User: The target is a VOC family protein from a Chloroflexota bacterium: MLNDAGTYTTLPVTELERARRFYSETLGMREVMVTDGGIMFASGATQFFVYPSSFRASGHTQMSWTVPDIRKEVAELRGRGLKFEEFDVPGVKTVDGISQVGPNVWTAYFKDPDGNLLGLTQIGERTPEAS

The starting design is an antibody Fv: VH: EVQLVESGGGLIQPGGSLRLSCVVSGFTISIASMSWIRQAPGKGLEWVSVIYIDGSSNYADSVKGRFTISRDSSQNTLYLQMNSLRAEDTAVYYCARGYLYFDAWGQGTLVTVSS VL: DIQMTQSPSPLSASVGDRVTITCQASQDIYNYLNWYQQKPGKAPKLLIHDASKLHAGVPSRFSGSGSGTDFTFTISSLQPEDIATYYCQQAESTPRTFGGGTKVEIK

Folding the sequences together gives this model.
């Protein structure tokens, strides 16, 4: 039964070794299996698969991480050289890379080297902002 | 035992077309990336094209728009359709397994483009 | 495109000699560098991938090292059957590019 089976995301990239460095080194994901046909990564209790392809990134968010403190995570990833997307569209307006999209929901977005759109999401009461 | 056998090379005039075939045994072609690599007489190696496992493809700029890589999983065969051939396309064409490194090669088929 | 420059070419050596071939990339390719042997009239054969990893069935007299832009291929004791042209190839980016080759000859 599929409802008892695990799932994983698949992400196309044009340069597998460049993508490998991004997910392993910049994002800190653990490599589960490395082959010429792609790399399986672990993230928490889940996995995702990165594979070589010429298909273009869709422009839609392909995968998101739930994080307990989005400001801390954004700052940490910026320290590793990651750049966060800025949006000002109906329903998503970022301030310094972070958007509040609901009373207790915050998001931030970034791209991998191949343009796959990835996200961070914090759900729950936000800690008071440090001045 | 992995074997790759190219065929379809020959002498053709500029502007002509040829279709190369590479029959594969020892593995199922659809589970690996497959490439064409060429070598002009007395020259070095040049990557031409790849077909990825998902069926998408990529090309060297020198052949883009003129060459088409494809495969037929039921025949376990890789193809290279070469159109609008030029003298500089003259080479031995190798079928190879791989994308990052090429761990199995055929013996090649010669394509000569000459008036 | 990443340009790969090999030296020396050609190279003459005696049986039993240590042979060294170098390969230089026009930009950082980390350790994503492969080596191939091509004997006259034959297809290339993979010897080494990822700079230093010996492919299955390849004799241990062959070795590779390096990272970044500068790479070295070594035959520890040249044998008569090692007469061939040797190519490096980068796997960092598309298009995959090869060095110009180093023809190894017996003096």
């Amino acid at each position: 039964m599929l409802n008892d089976a695990g799932t994983y995301t698949t992400l196309p990239v044009t340069e597998l070794e460049r993508a490998r460095r991004f997910y392993s080194e910049t994002l800190g994901m653990r490599e589960v299996m490395v082959t010429d046909g792609g790399i399986m990564f672990a993230s928490g209790a889940t996995q995702f698969f990165v594979y070589p392809s010429s298909f273009r990134a869709s422009g839609h968010t392909q995968m998101s991480w739930t994080v307990p403190d989005i400001r801390k995570e954004v700052a940490e990833l910026r320290g590793r050289g990651l750049k966060f997307e800025e949006f000002d569209v109906p329903g998503v307006k970022t301030v310094d890379g972070i958007s509040q999209v609901g009373p207790n929901v915050w998001t931030a977005y970034f791209k991998d080297p191949d343009g796959n759109l990835l996200g961070l999401t914090q759900i729950g009461e936000r800690t008071p902002e440090a001045s | 035992e992995v074997q790759l056998v190219e065929s379809g090379g020959g002498l053709i005039q500029p502007g002509g077309s040829l279709r190369l075939s590479c029959v594969v045994s020892g593995f199922t072609i659809s589970i690996a990336s497959m490439s064409w690599i060429r070598q002009a007489p007395g020259k070095g190696l040049e990557w031409v094209s790849v077909i990825y496992i998902d069926g998408s493809s990529n090309y060297a700029d020198s052949v883009k728009g003129r060459f088409t890589i494809s495969r037929d999983s039921s025949q376990n065969t890789l193809y290279l359709q070469m159109n609008s051939l030029r003298a500089e396309d003259t080479a031995v064409y190798y079928c190879a397994r791989g994308y990052l490194y090429f761990d199995a090669w055929g013996q090649g088929t010669l394509v000569t483009v000459s008036s | 495109d990443i340009q790969m420059t090999q030296s020396p070419s050609p190279l003459s050596a005696s049986v039993g000699d240590r042979v060294t071939i170098t390969c230089q990339a026009s930009q950082d390719i980390y350790n994503y560098l492969n080596w191939y042997q091509q004997k006259p009239g034959k297809a290339p054969k993979l010897l080494i991938h990822d700079a230093s990893k010996l492919h299955a069935g390849v004799p241990s007299r062959f070795s590779g090292s390096g990272s970044g832009t500068d790479f070295t291929f070594t035959i520890s004791s040249l044998q008569p059957e090692d007469i061939a042209t040797y190519y490096c190839q980068q796997a960092e980016s598309t298009p995959r590019t090869f060095g110009g080759g180093t023809k190894v000859e017996i003096k």

How does it sit?

Model: All structures and outcomes here are computed, with nothing measured in a lab. Numbering is sequential along each chain, and antibody residues carry VH or VL.

VH Tyr52, Asp54, Ser56 and Ser57 cover the target's Tyr51 to Phe55, while VH Tyr99 reaches target Thr14, Leu16 and Pro52. VL faces a charged patch, where VL Glu92 pairs with target Arg21 and VL Arg96 with target Glu15.

User: The first round changes VL Tyr32, which rests against target Glu17, to Asn. What happens?

Model: The design is expected to be a stronger binder and becomes the running best. Asn still touches Glu17, but VL Asp50 is no longer near that glutamate, which may ease repulsion.

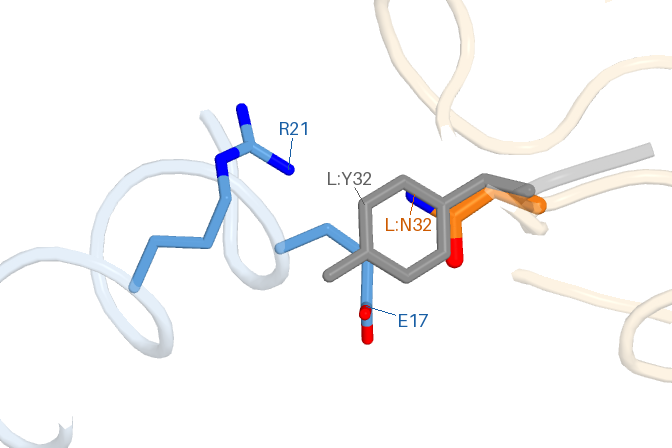
VL Tyr32 to Asn near target Glu17 and Arg21, with the old side chain gray, the new one orange and the target's residues blue. In every panel, a dashed line is a polar contact in that particular model; a bond that most other predictions lack is treated as absent in the text.

User: What about VH Ile53 to Ser? The Ile only grazes target Gly37.

Model: That is predicted to be damaging, so Ile stays. Ser makes no lasting contact, and VH Tyr99 loses target Leu16. The bulkier Ile may help position the binding loops.

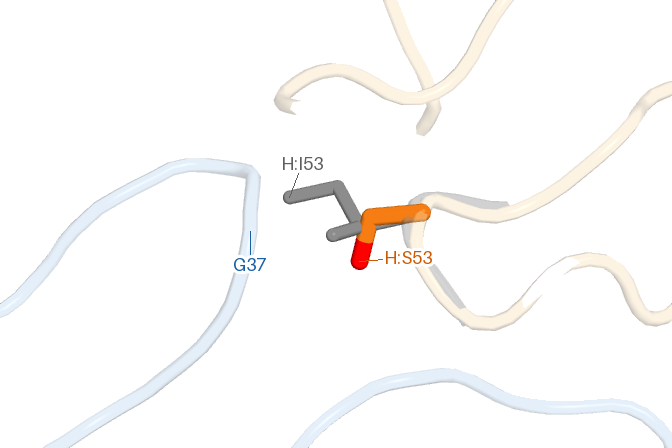
VH Ile53 to Ser, with target Gly37.

User: And VH Ser33, which brushes target Asp36, to Asn?

Model: A predicted gain, and it joins the running best. Asn hydrogen-bonds to both the backbone and side chain of Asp36, probably because its amide reaches farther than Ser's hydroxyl.

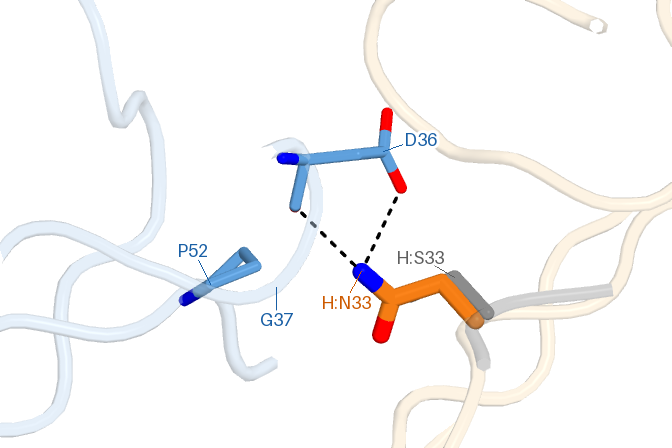
VH Ser33 to Asn, with target Asp36, Gly37 and Pro52.

User: VL Ala91 lies at the edge of target Glu17. How does Ala91 to Arg fare?

Model: It is predicted to be neutral and is not kept. Arg forms a salt bridge with Glu17 but also approaches the positive target Arg20. VH contacts with target Asp36 grow while VH Tyr99 loses target Thr14 and Leu16, so the effects may cancel.

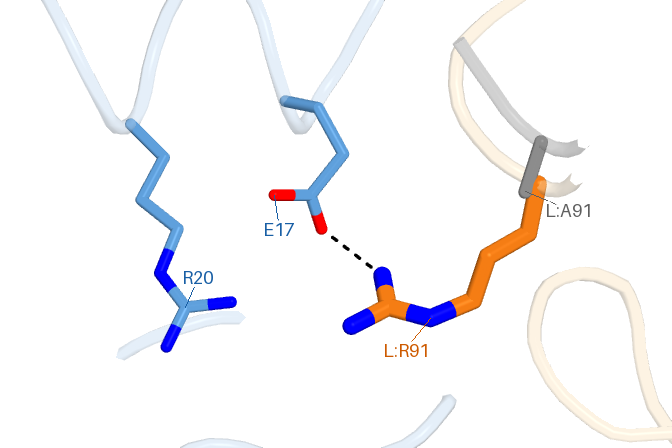
VL Ala91 to Arg, with target Glu17 and Arg20.

User: What of VL Asn31 to Thr, where Asn has no regular target partner?

Model: The replacement is predicted to be harmless. Thr finds no partner either, which likely explains it, and Asn stays.

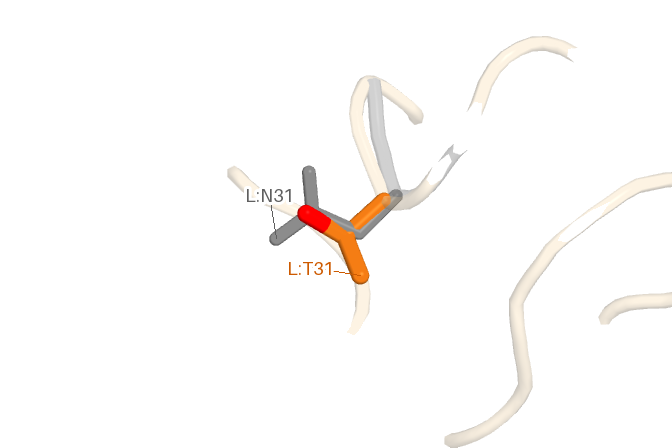
VL Asn31 to Thr, with no target residue close enough to draw.

User: This round combines VH Asn33 to Ile, VH Leu100 to Asp and VL Tyr30 to His. Asn33 and the Leu100 backbone bond to target Asp36, and Tyr30 leans on target Arg21.

Model: The result is a large predicted loss, and all are dropped. His hydrogen-bonds to Arg21 and Ile touches target Pro52, but neither VH position holds Asp36 now, and VH Tyr99 loses target Thr14 and Leu16. Broken bonds and a new acid near Asp36 are plausible causes, though no single replacement can be blamed.

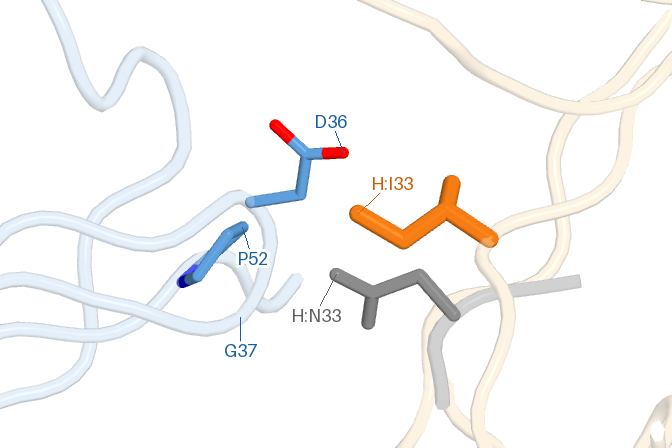
VH Asn33 to Ile, with target Asp36, Gly37 and Pro52.

User: How about VL Ser93, in slight contact with target Glu15, to Lys?

Model: It is predicted to be tolerated, without displacing the running best. Despite its opposite charge, Lys only skims Glu15. The VL Arg96 salt bridge to Glu15 disappears, apparently at little cost.

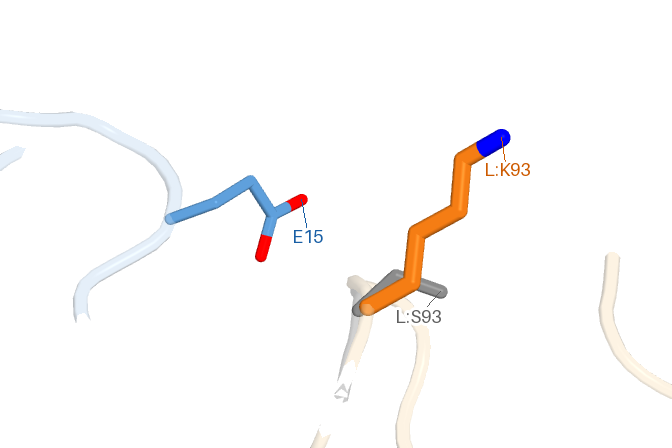
VL Ser93 to Lys, with target Glu15.

User: VH Ser56 hydrogen-bonds to target Ser53 and Ser54. What does Ser56 to Glu do?

Model: Predicted binding is about the same, so Ser remains. Glu keeps a bond to Ser54 and lies against target Phe55, perhaps offsetting the bonds it gives up.

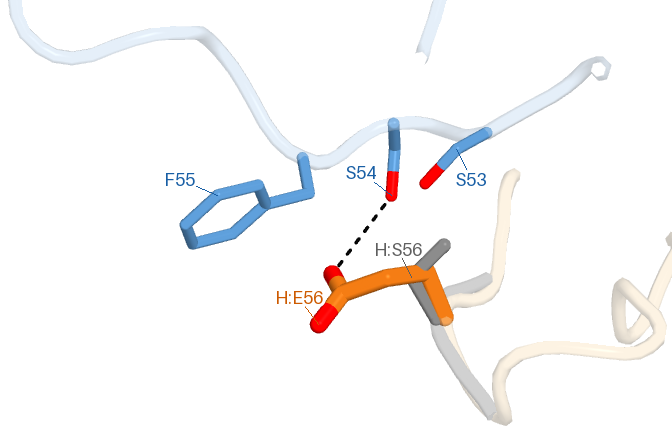
VH Ser56 to Glu, with target Ser53, Ser54 and Phe55.

User: Next come VH Tyr101 to Phe, VL Ser93 to Gln and VL Arg96 to Pro together. Tyr101 brushes target Asp36, Ser93 brushes target Glu15, and Arg96 forms its salt bridge.

Model: The set is predicted to be neutral and is left out. Phe and Gln stay marginal, Pro makes no lasting contact, and VH Tyr99 slips off target Leu16. The Arg96 bridge again looks dispensable.

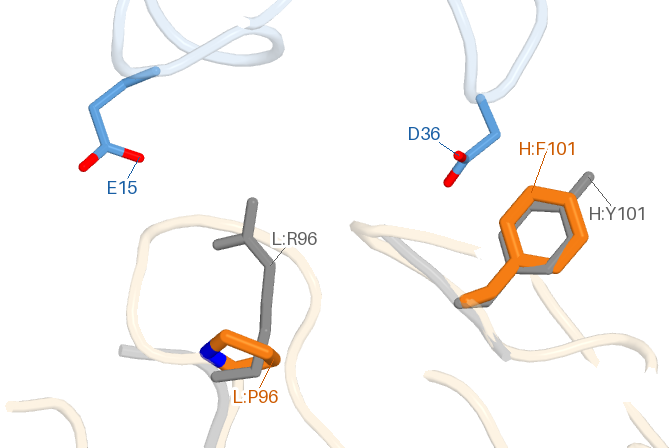
VH Tyr101 to Phe and VL Arg96 to Pro, with target Glu15 and Asp36.

User: And VL Tyr30, lying against target Arg21, to Lys?

Model: This is expected to be a weaker binder, so Tyr stays. Lys still touches Arg21 but probably repels it, since both are positive. VH Leu100 gains contact with target Asp36, while VH Tyr99 loses target Thr14 and Leu16.

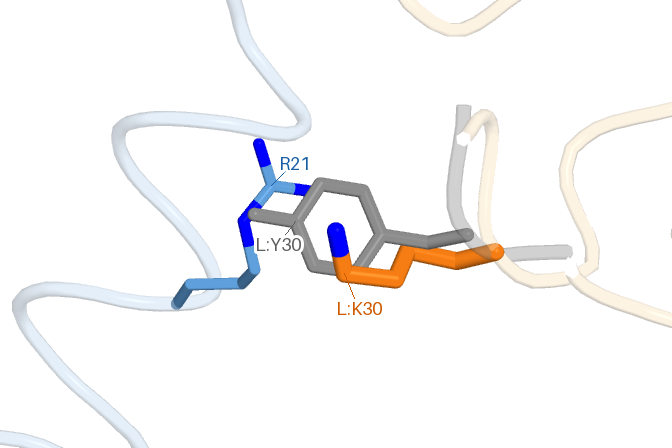
VL Tyr30 to Lys, with target Arg21.

User: What about VL Ala91 to Arg, Ser93 to Lys and Pro95 to Tyr together? Ala91 grazes target Glu17, Ser93 grazes target Glu15, and Pro95 has no regular contact.

Model: The combination is predicted to be beneficial, and all three enter the running best. Arg bridges to Glu17, still near target Arg20, while Lys stays marginal and Tyr finds no partner. VL Thr94 gains a bond to the target Thr14 backbone, and VH Leu100 settles against target Asp36. The VL Arg96 bridge goes, as do VH Tyr99's bonds to target Thr14 and Leu16.

Arg and Lys were each neutral alone. Replacing the rigid Pro may let the loop resettle, but that replacement is never tested by itself.

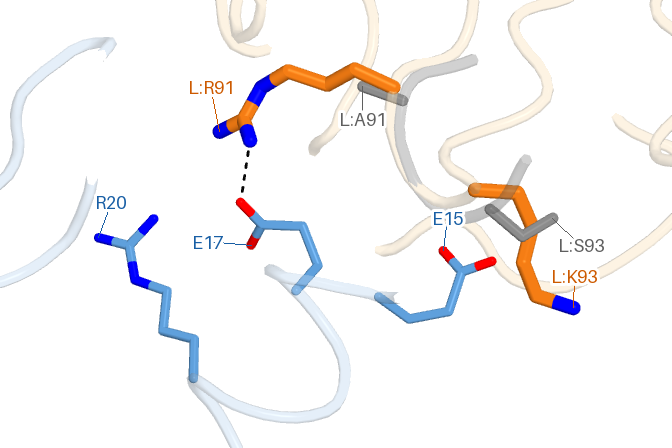
VL Ala91 to Arg and Ser93 to Lys, with target Glu15, Glu17 and Arg20.

User: Another round has VH Asn33 to Met, VL Asn31 to Thr and VL Asn32 to Phe. Asn33 bonds to target Asp36, Asn31 has no partner, and Asn32 touches target Glu17.

Model: Together they are predicted to be harmful and are discarded. Met touches target Pro52 instead of bonding to Asp36, Thr stays unengaged, and Phe meets Glu17. Both the lost bonds and the return of a ring at VL 32 could contribute.

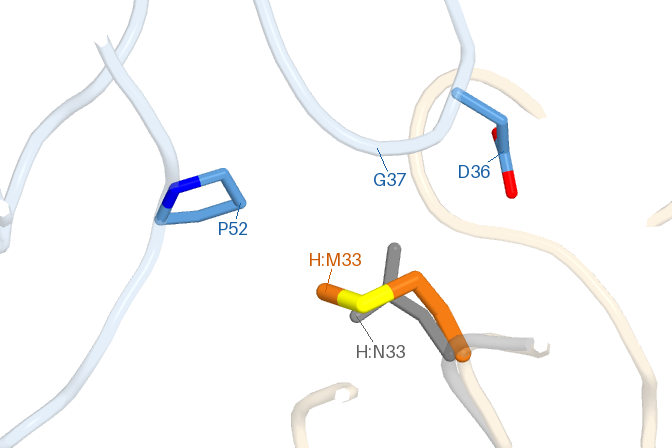
VH Asn33 to Met, with target Asp36, Gly37 and Pro52.

User: What follows from VH Gly98 to His? Gly makes only glancing contact with target Asp36.

Model: A predicted loss, so Gly is retained. His also just grazes Asp36, and VH Asn33 loses its bond to that side chain. VH Tyr99 now rests on target Thr35 and Asp36, giving up target Leu16 and its own backbone bond to Asp36. Added bulk may distort the loop.

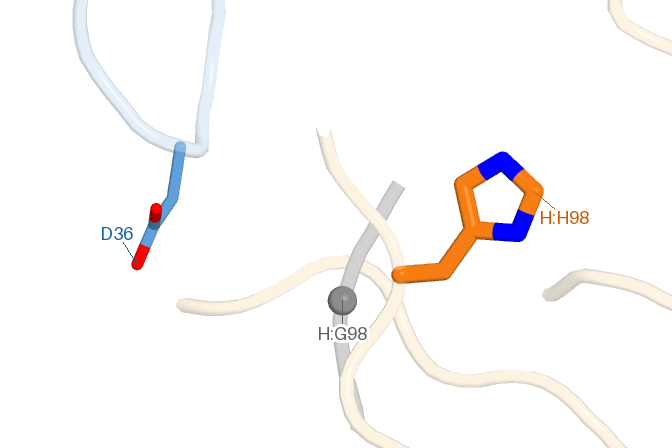
VH Gly98 to His, with target Asp36.

User: And VL Thr94 to Phe? Thr bonds to the target Thr14 backbone and, through its own backbone, to target Glu15.

Model: It is predicted to be tolerated, leaving the running best unchanged. Phe keeps the Glu15 bond and lies across both residues, while VL Lys93 closes on Glu15. This packing may replace the lost hydrogen bond.

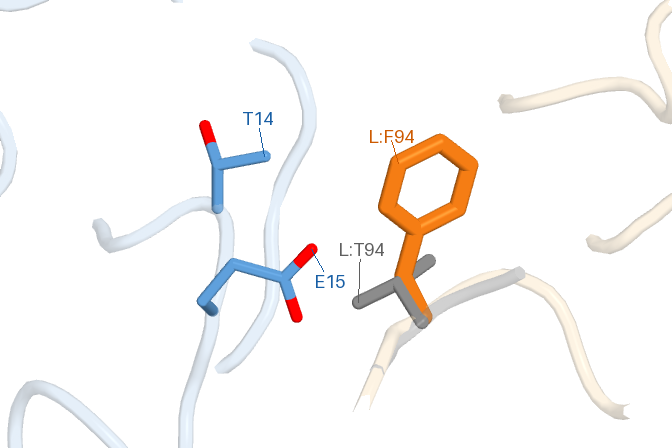
VL Thr94 to Phe, with target Thr14 and Glu15.

User: Which design is best overall?

Model: The one with VH Asn33 and VL Asn32, Arg91, Lys93 and Tyr95. It is expected to be a far stronger binder than the start, with a confidently modelled interface: VH: EVQLVESGGGLIQPGGSLRLSCVVSGFTISIANMSWIRQAPGKGLEWVSVIYIDGSSNYADSVKGRFTISRDSSQNTLYLQMNSLRAEDTAVYYCARGYLYFDAWGQGTLVTVSS VL: DIQMTQSPSPLSASVGDRVTITCQASQDIYNNLNWYQQKPGKAPKLLIHDASKLHAGVPSRFSGSGSGTDFTFTISSLQPEDIATYYCQQREKTYRTFGGGTKVEIK

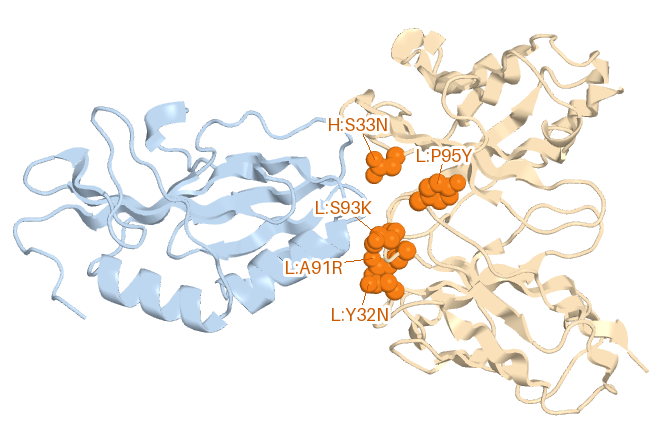
The final complex, with the target pale blue, the binder pale orange and side chains that differ from the start as orange spheres.

User: So what does this target want?

Model: The predictions favor hydrogen bonds to target Asp36 from an amide at VH 33 and the backbones of VH Tyr99 and Leu100. Target Tyr51 to Phe55 is held by aromatic VH Tyr52 and polar VH Asp54, Ser56 and Ser57. On the charged patch, they favor Asn over Tyr at VL 32 beside target Glu17, with VL Tyr30 and Glu92 at target Arg21. VL Arg91 pairs with Glu17, but a gain appears only alongside VL Lys93 and Tyr95. VL 94 accepts Thr or Phe.

They disfavor Lys at VL 30, bulk at VH 98 and shrinking VH Ile53 to Ser. Hydrophobic residues at VH 33 also look unfavorable, though they appear only in combinations.